The target was a nucleotide pyrophosphohydrolase from Nakamurella.

Target sequence: MITPHTSGPGPQIDAFTGRLRAWPVSSWRHGDRAARTRRALQELADLAAPQPGEHPVPDLGAHVLADQLVVLVRAARDAGVEEDRLAGLLDALAGDLGLRR

Starting nanobody, numbered sequentially along the chain: QVQLQESGGGLVQPGGSLRLSCAASGFTSNFIFSSWVRQAPGEGREWVSTISDDGGSTYYADSVEGRFTIARDNVKNTLYLLMDSLKSDDTAVYYCARFGPDSTIAAFAYWGQGTQVTVSS

Computed backbone of the complex, before any changes:
């Protein structure tokens, strides 16, 4: 597919993931933020994978959750997932994490 | 194609020490993290430790902090886990894993086959 929609919410998605990369581990320990984020990582992996459910995203510790998110957003984009779909998923995550967009 | 092989496991008494190694073969890695994860009999996998690709950041699970040390040797492309003050609760198969952009071709992480650590008197 050669015709991506580049005018969508892509820069806002990248800004959000960038903000999470700046979080200290203590922010990830608040409530169930890490668990909710791991669910979002798995949703992204399922969207990016040719056979959903065959690519479990490993728990590598809370310190690396944001970087895992960046990698999986990129993988979903490379698989052709629409930016609006990615934005919706990340907006739901932002709500789960107690953030205002 | 990246292949990971753990070694250095064995039987050790409580209070003892072991050094685990994870050799990577294949080609240059674009991994952003390297990690140790362990699995005790009848349990799920438990994250142990993570090191950033540049070696600048290391992280440990609360259960091992102060006793285990993760390190990299970039010349040998080898990941280490130095385990001191071992306890019976540390008995598990220890796996190394690498995560990063190149892992997205077929999977998001590469795993080794594991090495058994047994801590018993």
């Amino acid at each position: 597919m050669i015709t991506p929609h580049t005018s969508g919410p892509g820069p806002q998605i990248d800004a959000f993931t960038g903000r999470l990369r700046a979080w200290p581990v203590s922010s990830w320990r608040h409530g169930d933020r890490a668990a909710r984020t791991r669910r979002a990582l798995q949703e992204l992996a399922d969207l990016a994978a040719p056979q959903p459910g065959e690519h479990p995203v490993p728990d590598l510790g809370a310190h690396v959750l944001a970087d895992q998110l960046v990698v999986l957003v990129r993988a979903a984009r490379d698989a052709g997932v629409e930016e609006d779909r990615l934005a919706g998923l990340l907006d739901a995550l932002a709500g789960d994490l107690g953030l205002r967009r | 194609q990246v292949q990971l092989q753990e070694s250095g496991g064995g039987l050790v008494q409580p209070g003892g020490s072991l050094r685990l190694s994870c050799a990577a073969s294949g080609f240059t890695s674009n991994f952003i993290f390297s990690s140790w994860v362990r699995q005790a009999p009848g349990e799920g996998r438990e994250w142990v430790s993570t090191i950033s690709d540049d070696g600048g950041s290391t992280y440990y699970a609360d259960s091992v902090e102060g006793r285990f040390t993760i390190a990299r040797d970039n010349v040998k492309n080898t990941l280490y886990l130095l385990m001191d003050s071992l306890k019976s609760d540390d008995t598990a198969v220890y796996y190394c894993a690498r995560f990063g952009p190149d892992s997205t071709i077929a999977a998001f992480a590469y795993w080794g086959q594991g090495t058994q650590v047994t801590v018993s008197s």

All structures and changes in binding described here were predicted by computation, and none was measured in the lab.

The first candidate changed binder serine 52 to tyrosine, and the computed effect on binding was strongly negative. Ser52, in CDR2, had made no steady contact with the target, and with tyrosine there the binder could not be placed reliably. A rigid ring may not have fitted that spot. The starting design remained the running best.

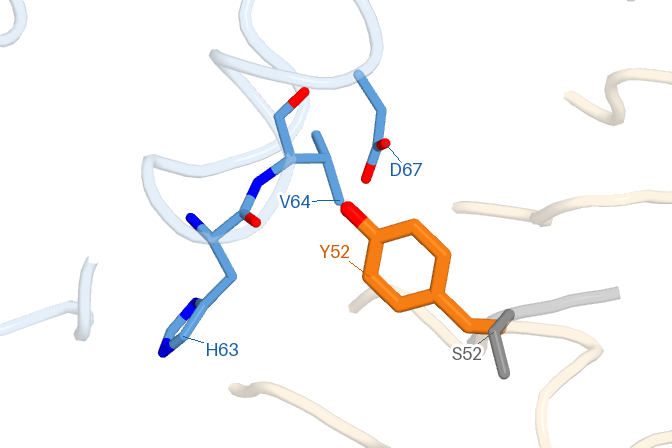
Serine 52 to tyrosine, laid onto the earlier pose near target His63, Val64 and Asp67, with the old side chain gray, the new one orange and target residues blue. These views use one predicted model apiece and draw its polar contacts as dashes; only those that persist from model to model count as bonds in the text.

With proline 101 changed to leucine in CDR3, engagement with the target was predicted to be preserved. The proline had rested against target Val71, and the leucine kept that contact while also reaching Arg74. The extra reach brought no evident benefit, and the substitution was not kept.

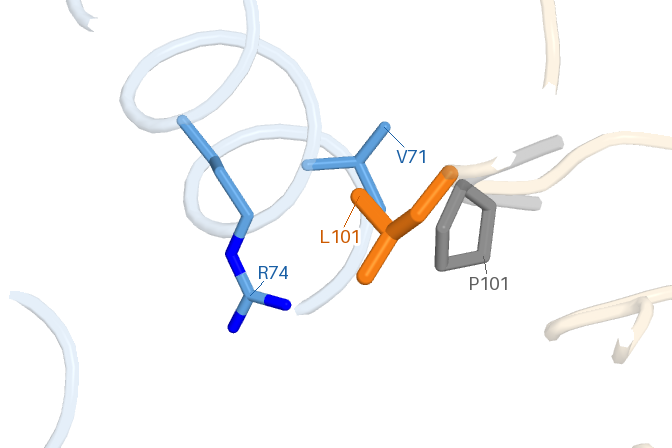
Proline 101 to leucine, with target Val71 and Arg74.

Phenylalanine 33 to tyrosine was tried in CDR1, and modelled binding held steady. Both rings lay against target Val64 and Asp67, and the tyrosine added a hydrogen bond to Asp67, while binder Phe108 lost touch with target Ala45. A new hydrogen bond often earns little when both partners must give up water to form it. The running best was unchanged.

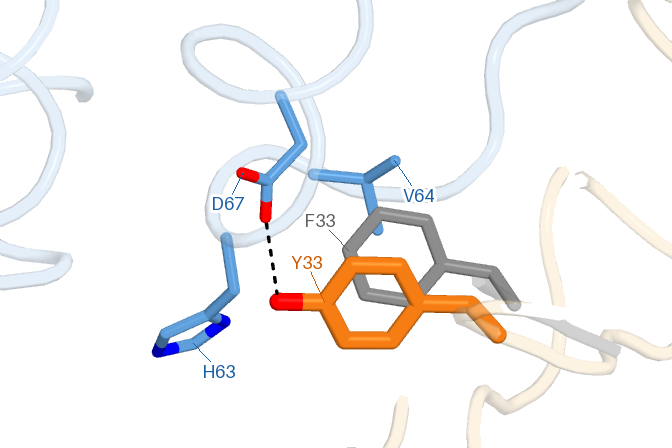
Phenylalanine 33 to tyrosine, with target His63, Val64 and Asp67.

Next to the running best, the proline 101 to methionine variant was predicted to bind about equally well. Methionine traded the contact with target Val71 for one with Ala75, a turn further along the helix. Position 101 seemed tolerant of different nonpolar side chains, and the proline stayed.

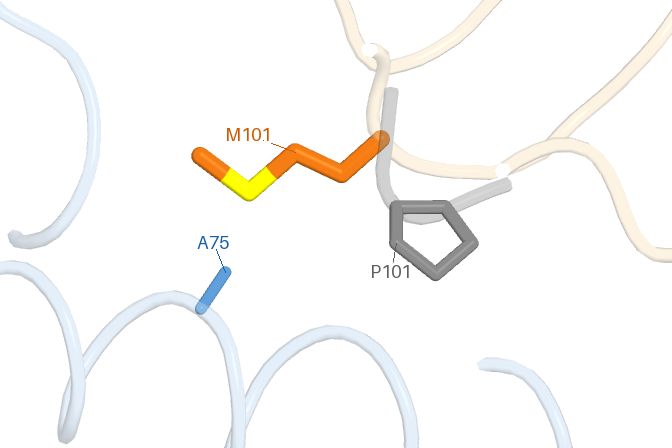
Proline 101 to methionine beside target Ala75, with the old binder laid onto the new pose.

A candidate combining isoleucine 32 to glycine, phenylalanine 99 to glutamate and glycine 100 to asparagine was expected to bind far less avidly than the running best. Binder Ile32 had leaned on target Val71, which Gly100 only grazed, and binder Phe99 had covered target Leu60, Gln68 and Val71. No trustworthy pose emerged. Stripping nonpolar cover from this patch and offering it a charge was a plausible cause, though the blame could not be divided among the substitutions.

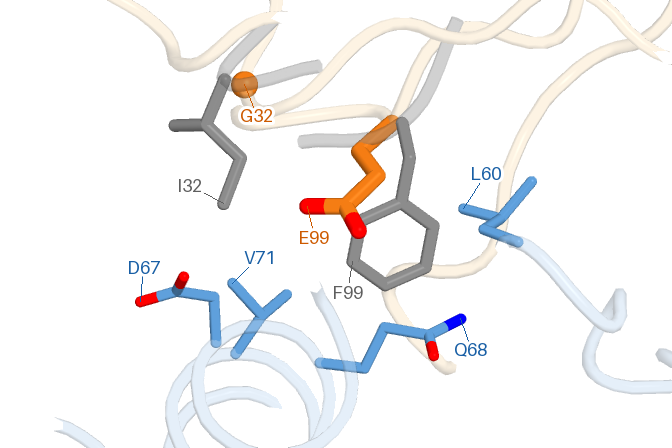
Phenylalanine 99 to glutamate and isoleucine 32 to glycine, with target Leu60, Asp67, Gln68 and Val71.

Computed against the running best, alanine 106 to glycine in CDR3 came out flat for binding. The alanine's backbone had formed a hydrogen bond with target His55, whereas the glycine merely brushed target Pro50. That bond was apparently dispensable, but with nothing gained, the alanine was retained.

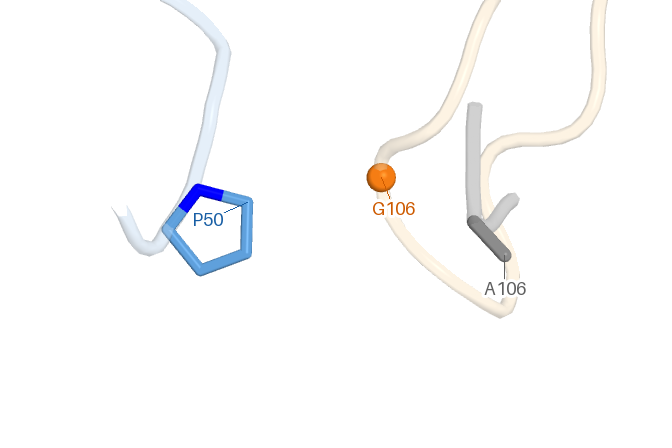
Alanine 106 to glycine, with target Pro50.

When the binder took on threonine 50 to isoleucine, threonine 104 to serine and phenylalanine 108 to arginine, its predicted engagement was severely impaired. Binder Thr50 had hydrogen-bonded to the backbone of target Leu60, while Thr104 had no stable partner. Binder Phe108 had sat on target Ala45, Leu72 and Ala75, a nonpolar surface ill suited to arginine. The complex could not be modelled with confidence, and the changes at 50 and 108 were both reasonable suspects.

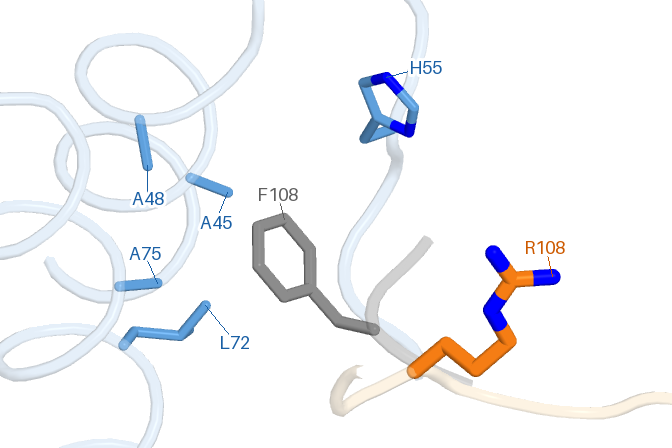
Phenylalanine 108 to arginine, laid onto the earlier pose with target Ala45, Ala48, His55, Leu72 and Ala75.

Threonine 50 to isoleucine was then tried alone, and modelled binding dropped steeply. Again there was no dependable pose. Isoleucine is branched like threonine but larger, and it has no hydroxyl to offer the backbone of target Leu60, so this CDR2 site probably needed a small polar group. The substitution was enough to cause a collapse by itself, which left the cost of arginine at 108 unknown.

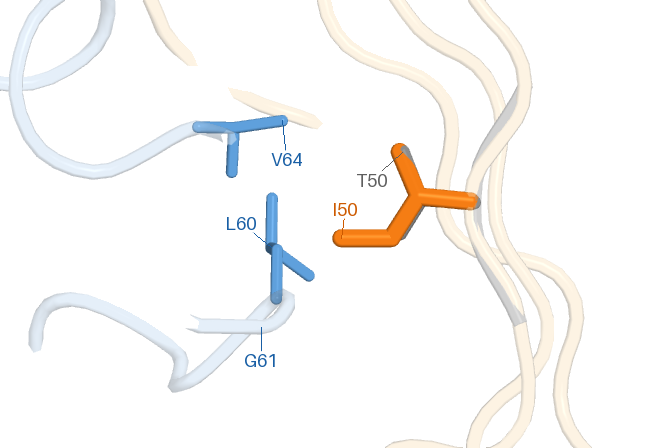
Threonine 50 to isoleucine, laid onto the earlier pose with target Leu60, Gly61 and Val64.

Beside the running best, still the starting design, the threonine 104 to isoleucine variant was predicted to bind worse. The threonine had no lasting contact, and the isoleucine only skimmed target Ala75. The binder shifted, however, and its Phe108 came away from target Leu72 and Ala75. CDR3 seemed to have exchanged useful packing for a marginal touch.

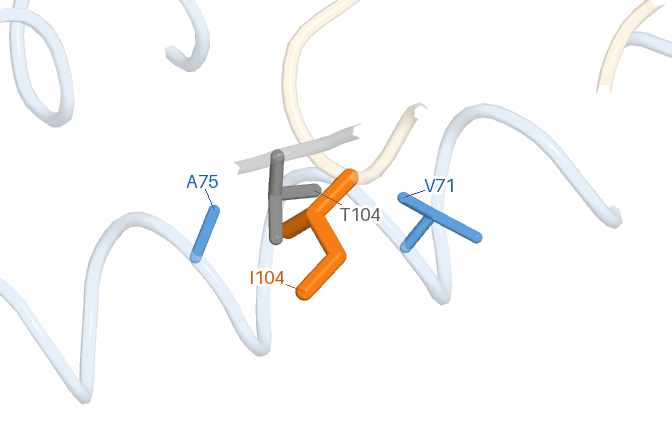
Threonine 104 to isoleucine, with target Val71 and Ala75.

The mutant carrying serine 52 to arginine, proline 101 to leucine and serine 103 to proline was expected to bind more avidly, and it became the running best. Where serine had been idle, binder Arg52 formed a salt bridge with target Asp67 and a hydrogen bond to the backbone of His63, despite the like charge of target Arg21 nearby. Binder Leu101 lay on target Ala75 instead of Val71, position 103 still had no steady partner, and binder Phe33 gained target Leu60 and Gln68. Arginine, flexible and charged as tyrosine was not, looked the likeliest contributor, although it was not tested alone.

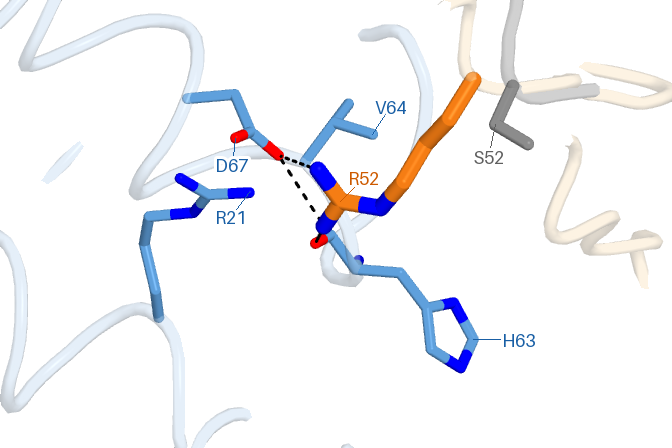
Serine 52 to arginine, with target Arg21, His63, Val64 and Asp67.

On this new background, tyrosine 59 to asparagine in CDR2 was computed to be strongly negative for binding. The ring had lain against target His63, whereas asparagine scarcely reached target Arg21. The pose moved, binder Trp47 and Arg52 lost their hydrogen bonds to the target backbone, and binder Ile32 left target Asp67. The tyrosine probably helped hold this whole face in register.

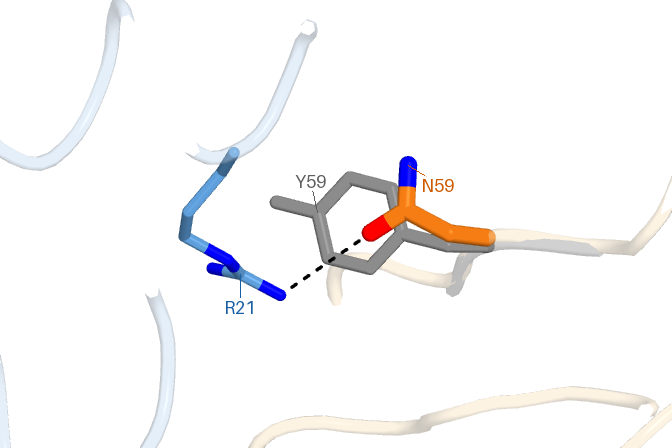
Tyrosine 59 to asparagine near target Arg21, with the old binder laid onto the new pose.

With phenylalanine 33 to isoleucine, tyrosine 59 to leucine and glycine 100 to asparagine together, engagement was predicted to be badly impaired. Binder Phe33 had spanned target Leu60, Val64, Asp67 and Gln68, but isoleucine kept only Asp67. Leu59 still met target His63, and Asn100 grazed target Val71 as glycine had. Although binder Trp47 gained target His63, Ile32 lost its packing on target Asp67, Thr50 its backbone hydrogen bond, and Asp62 its salt bridge with target Arg29. Removing both rings may have loosened the interface, but no single cause was isolated.

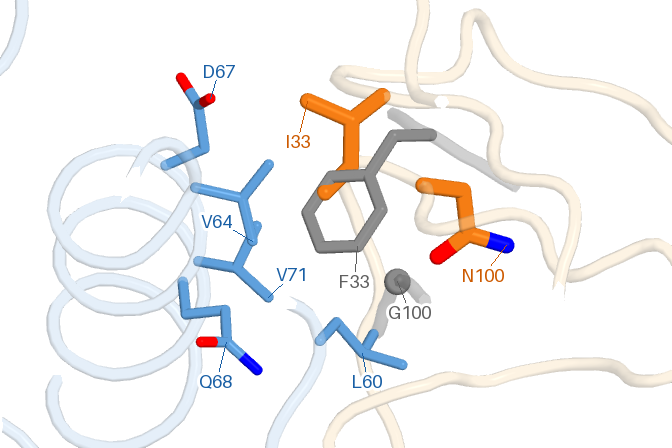
Phenylalanine 33 to isoleucine and glycine 100 to asparagine, with target Leu60, Val64, Asp67, Gln68 and Val71.

Phenylalanine 33 to aspartate was tried next, and modelled binding fell. The aspartate stayed against target Val64 and Asp67 but gave up Leu60 and Gln68, and it set a negative charge beside that of Asp67. Binder Thr50 gained target Val64, while Arg52 lost its bond to the backbone of target His63. Repulsion and reduced nonpolar contact probably both counted, and the running best stood.

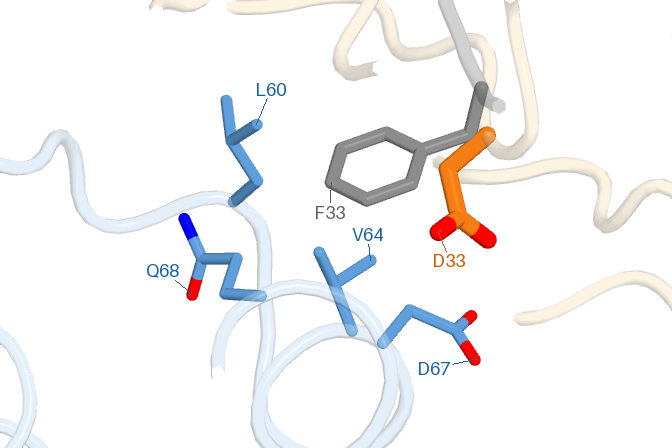
Phenylalanine 33 to aspartate, with target Leu60, Val64, Asp67 and Gln68.

Relative to the running best, the phenylalanine 99 to arginine variant was predicted to bind far worse. The ring had covered target Leu60, Gln68 and Val71, and with arginine no convincing arrangement of the complex was found. Burying a charge on this largely hydrophobic patch was probably too costly, a reading that also fitted the earlier candidate containing glutamate here.

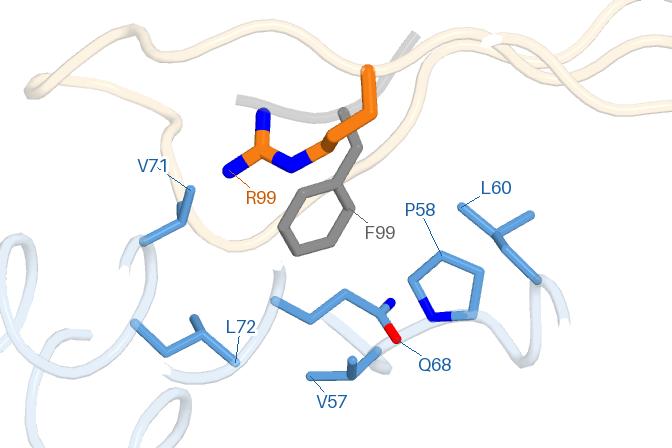
Phenylalanine 99 to arginine, with target Val57, Pro58, Leu60, Gln68, Val71 and Leu72.

The isoleucine 32 to valine mutant was expected to bind more avidly than the running best, and the substitution was carried forward. Valine, one carbon smaller, touched the same target residues, Asp67 and Val71. Elsewhere, binder Phe108 exchanged target Ala75 for Val57. The trimmed CDR1 side chain may have let the binder settle more comfortably, but the contacts did not clearly explain the gain.

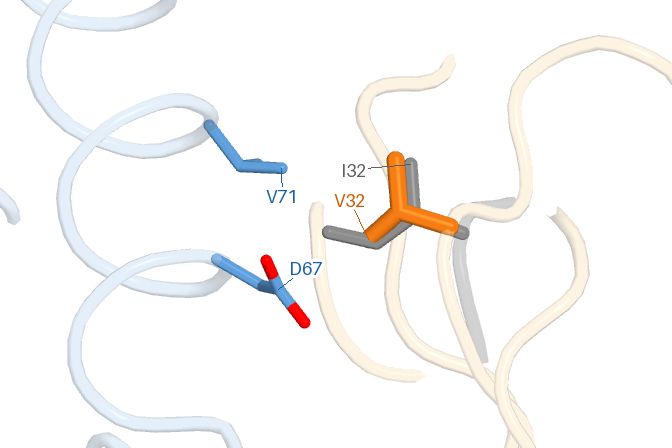
Isoleucine 32 to valine, with target Asp67 and Val71.

Computed against that design, tyrosine 59 to alanine was heavily negative for binding. Alanine hardly reached target His63, on which the ring had rested. In the binder's framework, Trp47 lost its hydrogen bond to target Leu60 and its contact with Gly61, and Ser35 parted from target Leu60. New contacts of binder Trp47 with target His63 and binder Trp111 with target Leu60 did not compensate. As with asparagine, removing the ring appeared to unsettle its neighbours.

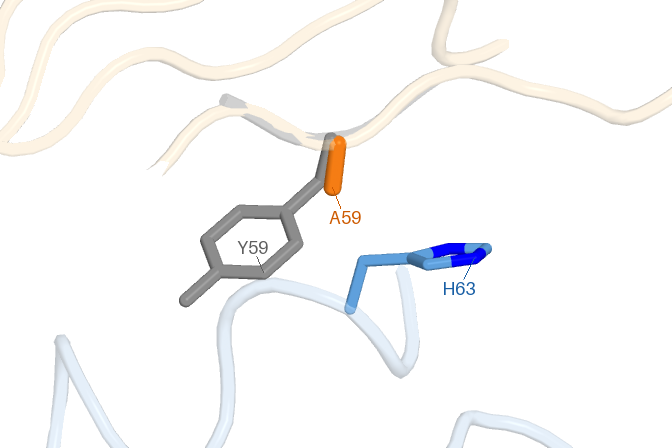
Tyrosine 59 to alanine beside target His63, with the old binder laid onto the new pose.

When the binder took on phenylalanine 33 to leucine, its predicted engagement was enhanced, and this candidate became the running best. Leucine kept target Leu60, Val64 and Asp67 and let go of Gln68. Binder Trp47, Tyr59 and Phe99 gained target Asp59, Val64 and Val57, respectively, though binder Ser35 lost target Leu60. Unlike isoleucine or aspartate, leucine shed bulk while still reaching Leu60, which may have let the surrounding residues close in.

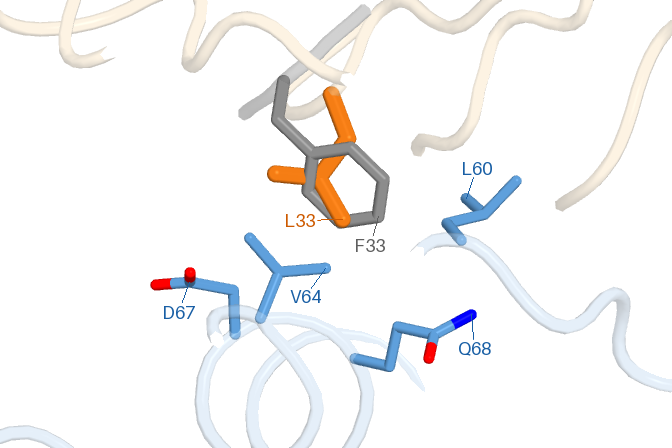
Phenylalanine 33 to leucine, with target Leu60, Val64, Asp67 and Gln68.

Leucine 33 to phenylalanine, arginine 52 to serine and proline 103 to serine were tried together, and modelled binding dropped sharply. Phe33 recovered target Gln68, but Ser52 had nothing to replace the salt bridge with target Asp67, and binder Trp47 lost target Asp59. Position 103 had no steady contact either way. The result supported a role for Arg52 without separating it from the other reversions, and none was kept.

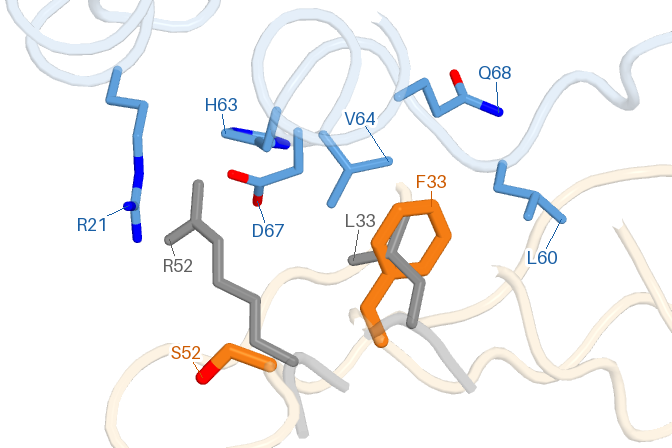
Leucine 33 to phenylalanine and arginine 52 to serine, with target Arg21, Leu60, His63, Val64, Asp67 and Gln68.

Next to the running best, the alanine 106 to arginine variant was predicted to bind about as well. Alanine had by now been resting on target Pro50, while arginine made only glancing contact with target Ala48 and Ala79. Since glycine had been tolerated too, this position probably lay at the rim of the interface. The substitution was not adopted.

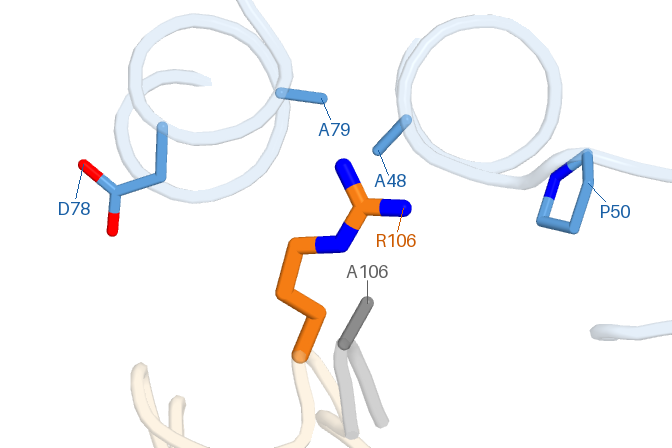
Alanine 106 to arginine, with target Ala48, Pro50, Asp78 and Ala79.

The best design overall carried isoleucine 32 to valine, phenylalanine 33 to leucine, serine 52 to arginine, proline 101 to leucine and serine 103 to proline. It was predicted to bind far better than the starting nanobody, and its interface was modelled with confidence.

Final sequence: QVQLQESGGGLVQPGGSLRLSCAASGFTSNFVLSSWVRQAPGEGREWVSTIRDDGGSTYYADSVEGRFTIARDNVKNTLYLLMDSLKSDDTAVYYCARFGLDPTIAAFAYWGQGTQVTVSS

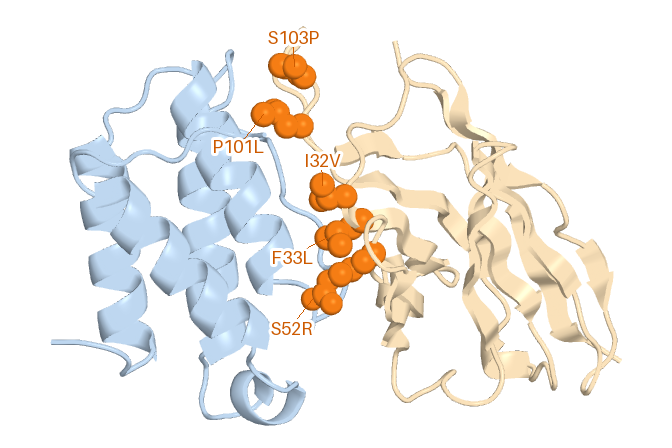
The whole final complex, with the target pale blue, the binder pale orange and the side chains that differ from the start as orange spheres.

Taken together, the predictions favored a binder that laid nonpolar side chains over the target's loop from Val57 to Leu60 and the helix bearing Val71, Leu72 and Ala75. Binder Phe99 was central to that cover, with Phe108 alongside and Ala109 and Trp111 on target Pro58. In CDR1, fit appeared to matter more than size, with valine preferred at 32 and leucine at 33. Around target Leu60 to Val64, the favored arrangement had binder Trp47 and Thr50 hydrogen-bonded to the backbone and the ring of Tyr59 against target His63. Charges seemed best placed where they had a partner, as binder Arg52 had in target Asp67 and binder Asp62 in target Arg29.

The predictions argued against a charge at binder position 99, an acid at 33, tyrosine at 52, isoleucine at 50 or 104, and smaller replacements for Tyr59. Positions 101 and 106 accepted the side chains tried there, but changing either alone brought no predicted gain.